# Exploring a minibinder's interface with SecB

Target, protein-export protein SecB from Thiomicrospira (possibly one domain of it): MSEEKRFLINKIYVKNVSFEAPNSPAMFAVEFKPKMDVNLNVESYNLENDIYHVMVRVTVTVKIDDKTAFLCEVDQAGVFTIANFEQAELGYMLGSQCPNILFPFARETVSDLVVRGGFPQLLLEPVNFDALYANHVQQKQAQGQQSEDASRSTVQNEIG

Starting minibinder, 64 residues: NLIEEIDEALKNYDEDYEEALKKLEEIYKKYKDKMSPELVRAYILYGIYAKETKNGRGSLDFRI

Structure prediction before any mutation:
Amino acid sequence: MSEEKRFLINKIYVKNVSFEAPNSPAMFAVEFKPKMDVNLNVESYNLENDIYHVMVRVTVTVKIDDKTAFLCEVDQAGVFTIANFEQAELGYMLGSQCPNILFPFARETVSDLVVRGGFPQLLLEPVNFDALYANHVQQKQAQGQQSEDASRSTVQNEIG
Amino acid sequence: NLIEEIDEALKNYDEDYEEALKKLEEIYKKYKDKMSPELVRAYILYGIYAKETKNGRGSLDFRI
Repeated sequence: MSEEKRFLINKIYVKNVSFEAPNSPAMFAVEFKPKMDVNLNVESYNLENDIYHVMVRVTVTVKIDDKTAFLCEVDQAGVFTIANFEQAELGYMLGSQCPNILFPFARETVSDLVVRGGFPQLLLEPVNFDALYANHVQQKQAQGQQSEDASRSTVQNEIG
Repeated sequence: NLIEEIDEALKNYDEDYEEALKKLEEIYKKYKDKMSPELVRAYILYGIYAKETKNGRGSLDFRI
């Protein structure tokens, strides 16, 4: 008999936080017209048996008139039990489902830090990692098609 | 089904990486027209991500 699939959240925690406002207090005199750049990184590793560590790193840079208003980075992590899944299903849990669980915590931490930095509240858009992953694959495919010779390399491009 | 075929192809990932990749490409060709090519590609990459996670560390980067 096959064993039942298990998915448990054992712990959610903040591993690292940074916030810098290199051009304050002068920046407070400038009209707040932010240009926001957001990068996401997901890292995972196996701790032991069916227990995994997953981390979402959110890096936010906000500029006003090409000057940095602030830089914010949050490493939001969790420990998960993920058992009896097929390999592609396990990969989905680690690369999308766990990040979907973790991201709202990181989003709130970013929001808090921005307000504590003296700036108007900025709320990151909700992120669906299922859709984000699919769009990422399409972007890599479009870049590869400029040469018109590499459906094979498209499968390989994001493996690190 | 797609998931089972990916899992089977990945059984030899550590021992014969190039053979595993050949099998994964055959899976892609088999399913891309029966399903969304993007969805098939995503499941293949998820399978590989799981292997890299177990072998040390998996990493994914996104811009938004």

The binder's third helix lies against two helical stretches of the target, around residues 87–96 and 129–141, while its first helix reaches target residues 86–89. A loop leads into the binder's terminal strand, which pairs with the target strand spanning residues 37–46.

All structures and outcomes here are computed rather than measured, with each effect judged by comparing predicted interfaces. Each step mutates the running best, initially the starting design. Residues belong to the binder unless marked as the target's.

## The third helix and the paired strand

Q: Step 1 makes I48→A and E52→A in the third helix, where neither residue steadily touches the target. What follows?

A: The pair is predicted to be deleterious and is dropped. Neither alanine engages the target, and contacts gained elsewhere do not explain the decline.

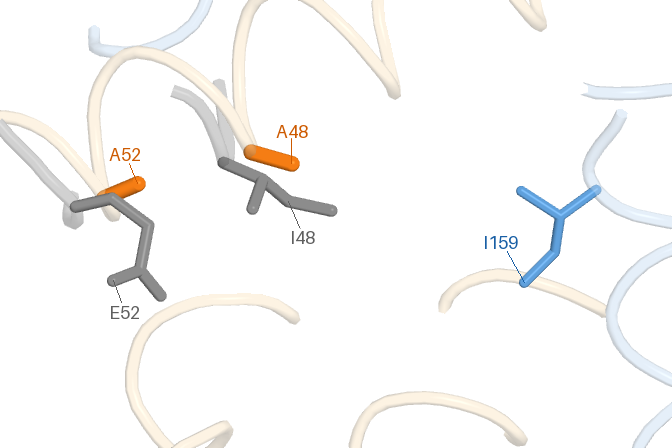
I48→A and E52→A, with old side chains in gray, new ones in orange and target I159 in blue. Throughout, dashed lines are the polar contacts of just the one model drawn; some don't hold up in repeat predictions, and the text doesn't count them.

Q: Step 2 combines Y46→W and F62→W. Helical Y46 rests against target A88, G91, Y92, S96 and Y133. On the strand, F62 pairs with the backbone of target L40 and nestles among target L40, F129, L132, Y133 and H136. How do larger rings fare?

A: Binding is far less likely, by the model, which cannot place the binder reliably. One or both tryptophans may be too bulky.

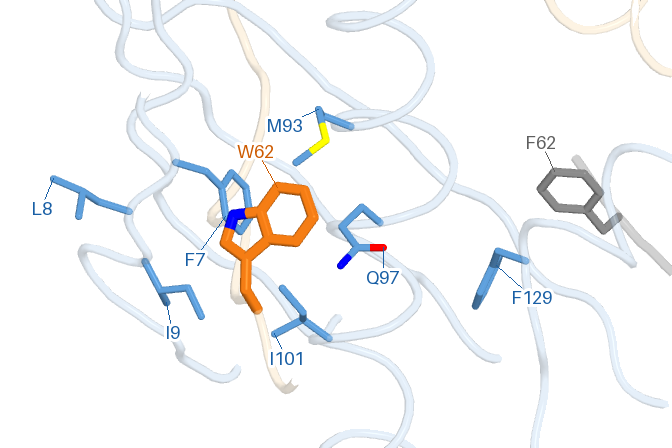
F62→W, overlaid on the earlier pose, with target F7, M93, I101 and F129.

Q: Step 3 alters the strand with D61→E and R63→N. D61 hydrogen-bonds to target N41, and R63 grazes target V38 and N39. What is the effect?

A: These mutations are expected to hurt greatly, and no dependable complex emerges. Lengthening residue 61 or removing the charge at 63 might disturb strand pairing.

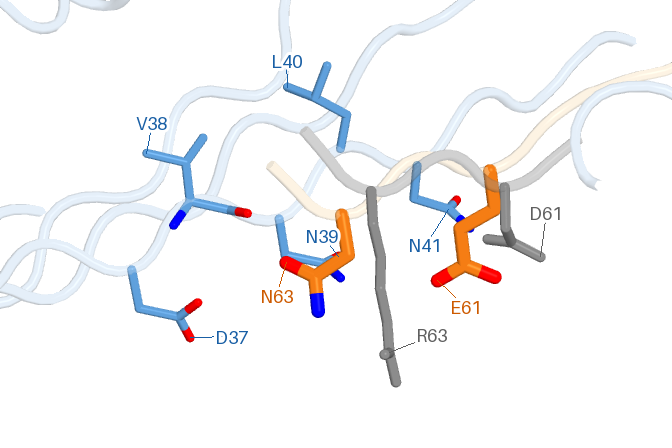
D61→E and R63→N with target residues D37 through N41.

Q: Step 4 pairs R63→S, at that same light contact, with E25→Y in the second helix, which has no steady target partner. What happens?

A: The prediction is strongly deleterious, with the binder's position uncertain. Losing R63 is common to steps 3 and 4, but neither isolates it.

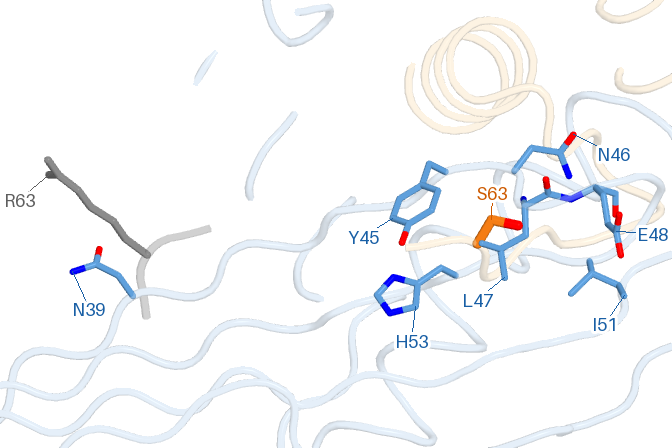
R63→S, overlaid on the earlier pose, with target N39, Y45 and N46.

Q: Step 5 introduces A50→E and F62→L. A50 sits against target Q87 and L90, and F62 occupies the largely hydrophobic pocket beside target F129. How does the design respond?

A: A large drop in affinity is expected, and the binding geometry is unresolved. Glutamate may crowd a snug helix contact, or leucine may underfill the pocket.

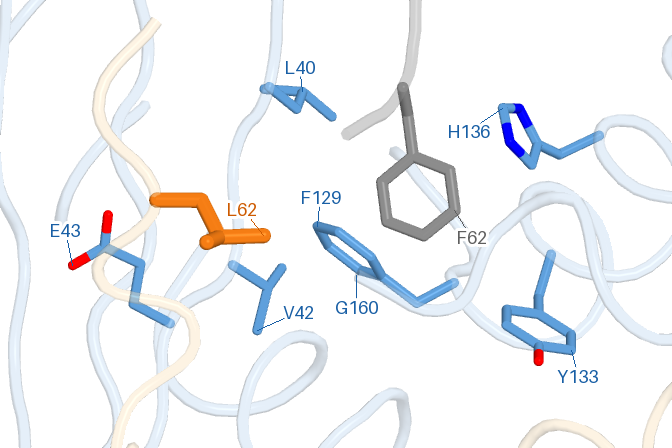
F62→L, overlaid on the earlier pose, with target L40, F129, Y133 and H136.

## The loop and the flanking contacts

Q: Step 6 makes E38→S and R57→D. E38 brushes target Q138, while loop residue R57 forms a salt bridge with target E43. What results?

A: By the model, this design is much less likely to bind. S38 stays peripheral, D57 only skims target S44 and Y45, and I64 loses its packing against target L132. An acid near target E43 may turn attraction into repulsion.

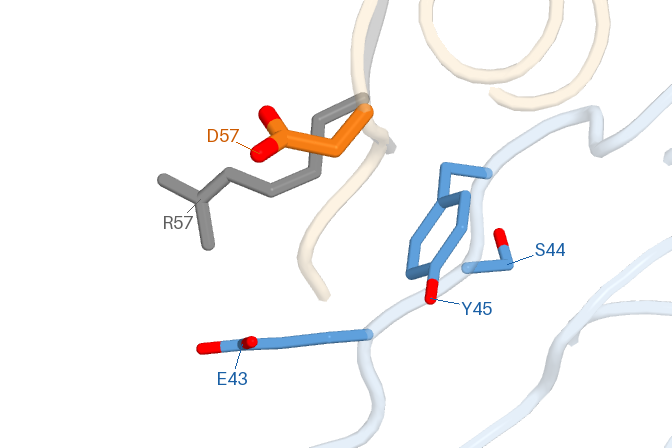
R57→D with target E43, S44 and Y45.

Q: Step 7 tries E52→I and R57→I. E52 lacks a steady target contact, and R57 pairs with target E43. What do the isoleucines do?

A: They are predicted to be highly deleterious, leaving no trustworthy arrangement. Hydrophobic side chains may suit these probably exposed positions poorly.

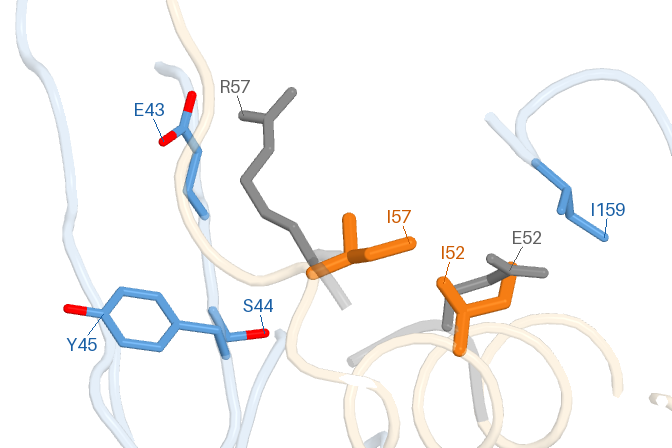
R57→I and E52→I, overlaid on the earlier pose, with target E43, S44, Y45 and I159.

Q: Step 8 brings L45→V and I64→F. L45 touches target Y133, V137 and I159, while I64 lies against target V38, L40 and L132. What is the outcome?

A: Expected affinity falls sharply. V45 gives up leucine's contacts, perhaps for lack of reach. F64 keeps the backbone bond to target V38 but trades target L132 for V127, so either mutation could be responsible.

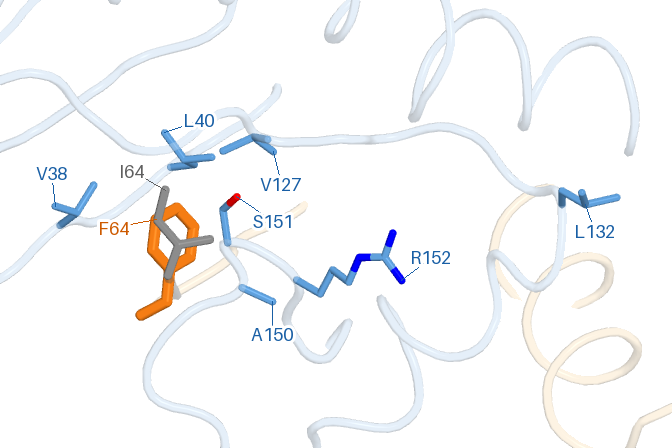
I64→F with target V38, L40, V127 and L132.

Q: Step 9 combines L21→H and G56→V. L21 has no steady target contact, and loop residue G56 lightly meets target S44 and Y45. How does this fare?

A: It is expected to hurt badly, with no reliable placement, so the starting design remains the running best. The loop may need glycine's flexibility, or histidine may unsettle the binder's fold.

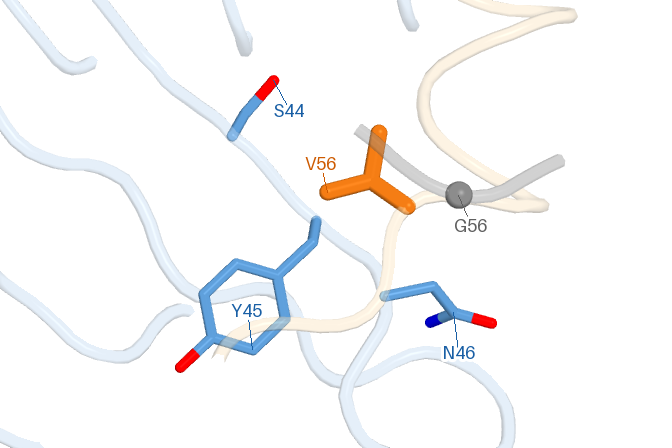
G56→V, overlaid on the earlier pose, with target S44, Y45 and N46.

## The helical face and the aromatic pocket

Q: Step 10 makes L45→E and F62→Y. L45 leans on target Y133, V137 and I159, and F62 fills the pocket between target L40 and Y133. What follows?

A: The pair is predicted to be beneficial and becomes the running best. E45 retains contact with target Y133 and V137, adding a backbone hydrogen bond to the former and a salt bridge with target K140. Y62 preserves the pocket contacts. The new charge pair is a plausible cause, though neither mutation is tested alone.

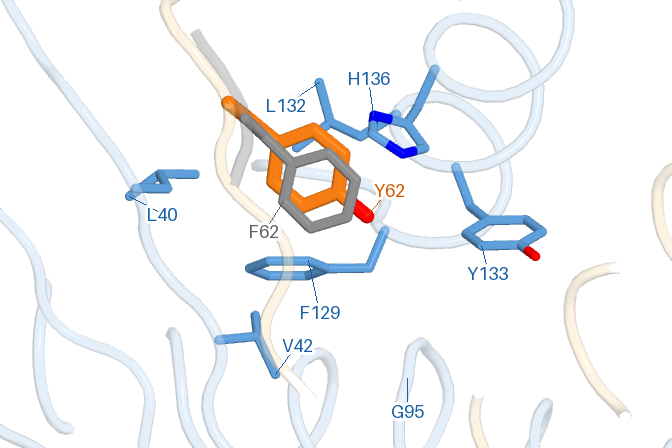
F62→Y with target L40, F129, L132, Y133 and H136.

Q: Step 11 tries Y43→L and Y46→F. Y43 just reaches target A88, while Y46 lies against target A88, G91, Y92 and Y133. What happens?

A: Binding becomes less likely, by the model, and neither mutation is kept. Both new residues preserve the old contacts, but among other shifts, I64 loses its backbone bond to target V38. The cost may be indirect.

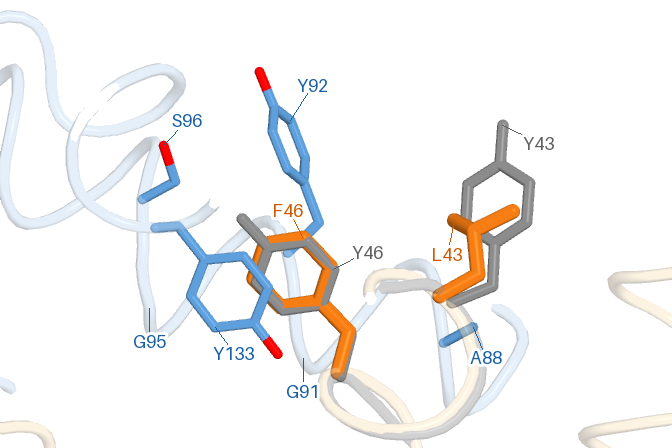
Y46→F and Y43→L with target A88, Y92, S96 and Y133.

Q: Step 12 introduces I3→L and T53→V. I3 touches target E86 and E89. T53 contacts target S44, Y45, Y52 and L94, hydrogen-bonding to the serine. What is the effect?

A: The mutations are expected to enhance affinity, and both join the running best. Each keeps its packing partners, although residues 49 and 53 lose their hydrogen bonds to target S44, and R57 loses its salt bridge. Valine may better suit this largely nonpolar patch, but L3 could also contribute.

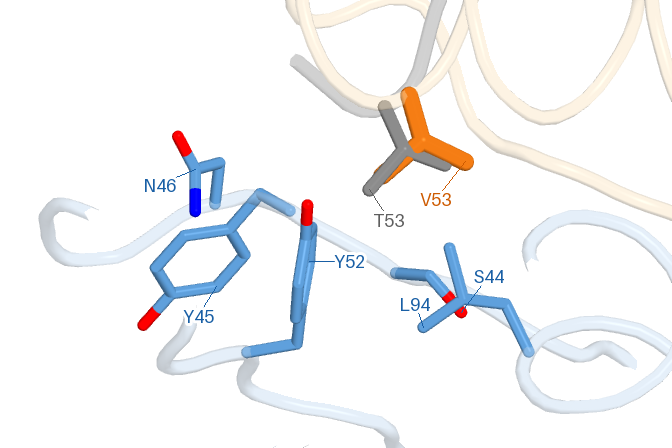
T53→V with target S44, Y45, Y52 and L94.

Q: Step 13 pairs D7→E with Y62→F. D7 sits near the like charge of target E86 and bonds to the backbone of target Q87, while Y62 occupies the aromatic pocket. What results?

A: This combination is expected to hurt and is set aside. E7 keeps the hydrogen bond, and F62 keeps the pocket while adding target H136. The contacts offer no clear explanation.

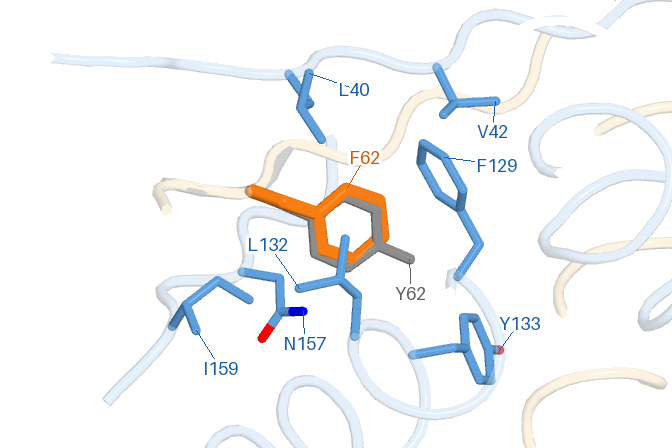
Y62→F with target L40, F129, L132 and Y133.

## The supporting helix and the interface center

Q: Step 14 makes Y17→W and L21→E in the second helix, where neither residue steadily meets the target. How does the design respond?

A: The model rates it less likely to bind. Both positions remain off the interface, so the cause may be internal, such as a charge disrupting the binder's own packing.

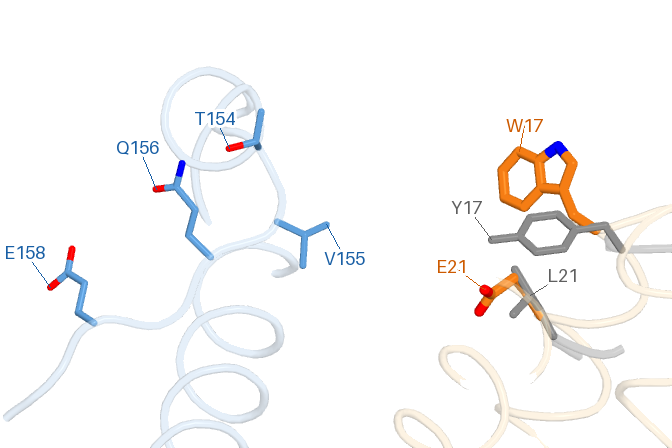
L21→E and Y17→W with target T154, V155, Q156 and E158.

Q: Step 15 tries E25→L and I44→F, again at positions without steady target partners. What follows?

A: The pair is predicted to be strongly deleterious. L25 grazes target E158, and F44 finds no steady partner. Some polar bonds appear elsewhere, but L10 loses target Q87 and Y46 loses target A88, suggesting shifted helices.

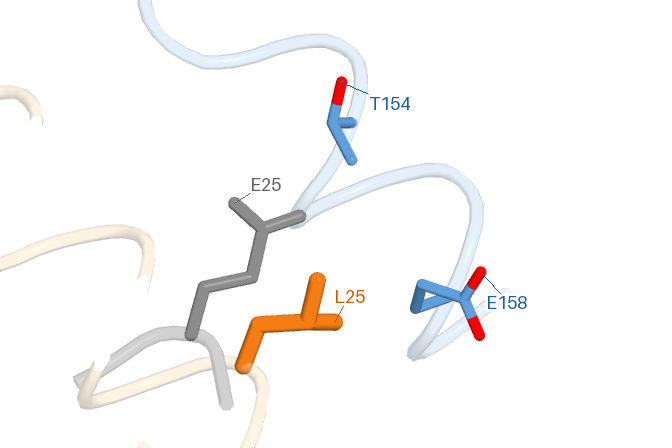
E25→L, with the old binder overlaid on the new pose, and target T154 and E158.

Q: Step 16 combines V53→L and Y62→F. V53 nestles against target S44, Y45, Y52 and L94, and Y62 against target L40, F129, L132 and Y133. What is the outcome?

A: Affinity is expected to drop steeply, and the model settles on no convincing complex. Since F62 fits in other designs, suspicion falls on the larger residue at 53.

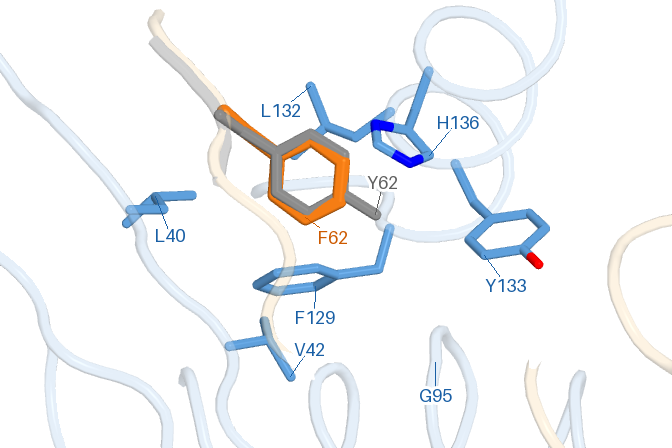
Y62→F with target L40, F129, Y133 and H136.

Q: Step 17 makes P37→L and Y49→Q. P37 has no steady target contact, while Y49 covers target L94 and G95. How does this fare?

A: The design is far less likely to bind, by the model. L37 stays off the interface, and Q49 merely brushes target Y133. Lost ring packing is a likely cause, although replacing proline could also alter the helix.

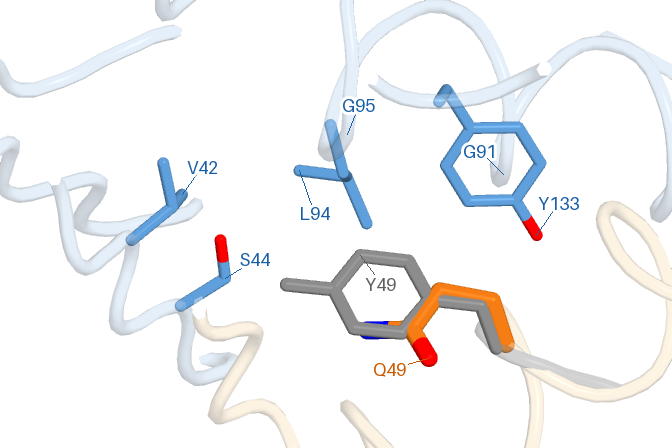
Y49→Q with target L94, G95 and Y133.

## The whole interface

The overall best comes from step 12. It carries I3→L, L45→E, T53→V and F62→Y, and its confidently modelled interface is predicted to be far better than the starting one.

Final sequence: NLLEEIDEALKNYDEDYEEALKKLEEIYKKYKDKMSPELVRAYIEYGIYAKEVKNGRGSLDYRI

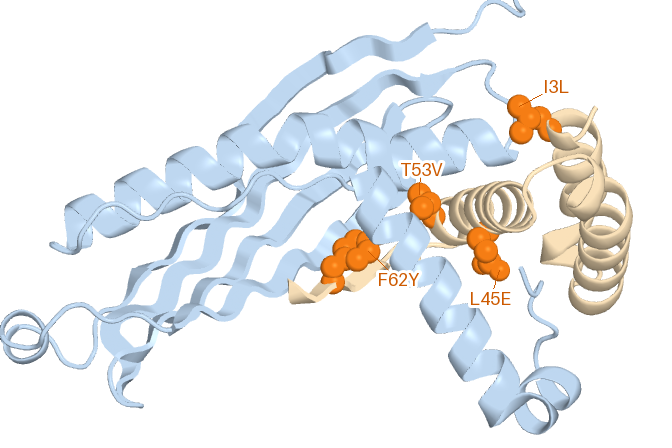
The final complex, with the target pale blue, the binder pale orange and side chains that differ from the start as orange spheres.

The predictions favor a binder that pairs its backbone with target V38, L40, V42 and S44 through positions 64, 62, 60 and 58, with tyrosine or phenylalanine at 62 filling the neighboring pocket. On the third helix, they favor tyrosines at 46 and 49 against target residues 88–96, a small residue at 50, compact valine at 53, and glutamate at 45 within reach of target K140.

They disfavor designs with tryptophans at 46 and 62, larger residues at 50, 53, 56 or 64, an acid at 57 near target E43, or replacements for R63, which ultimately forms a salt bridge with target D37. Positions off the interface, such as L21, also appear sensitive. Because the mutations all come in pairs, each single-position preference remains an inference.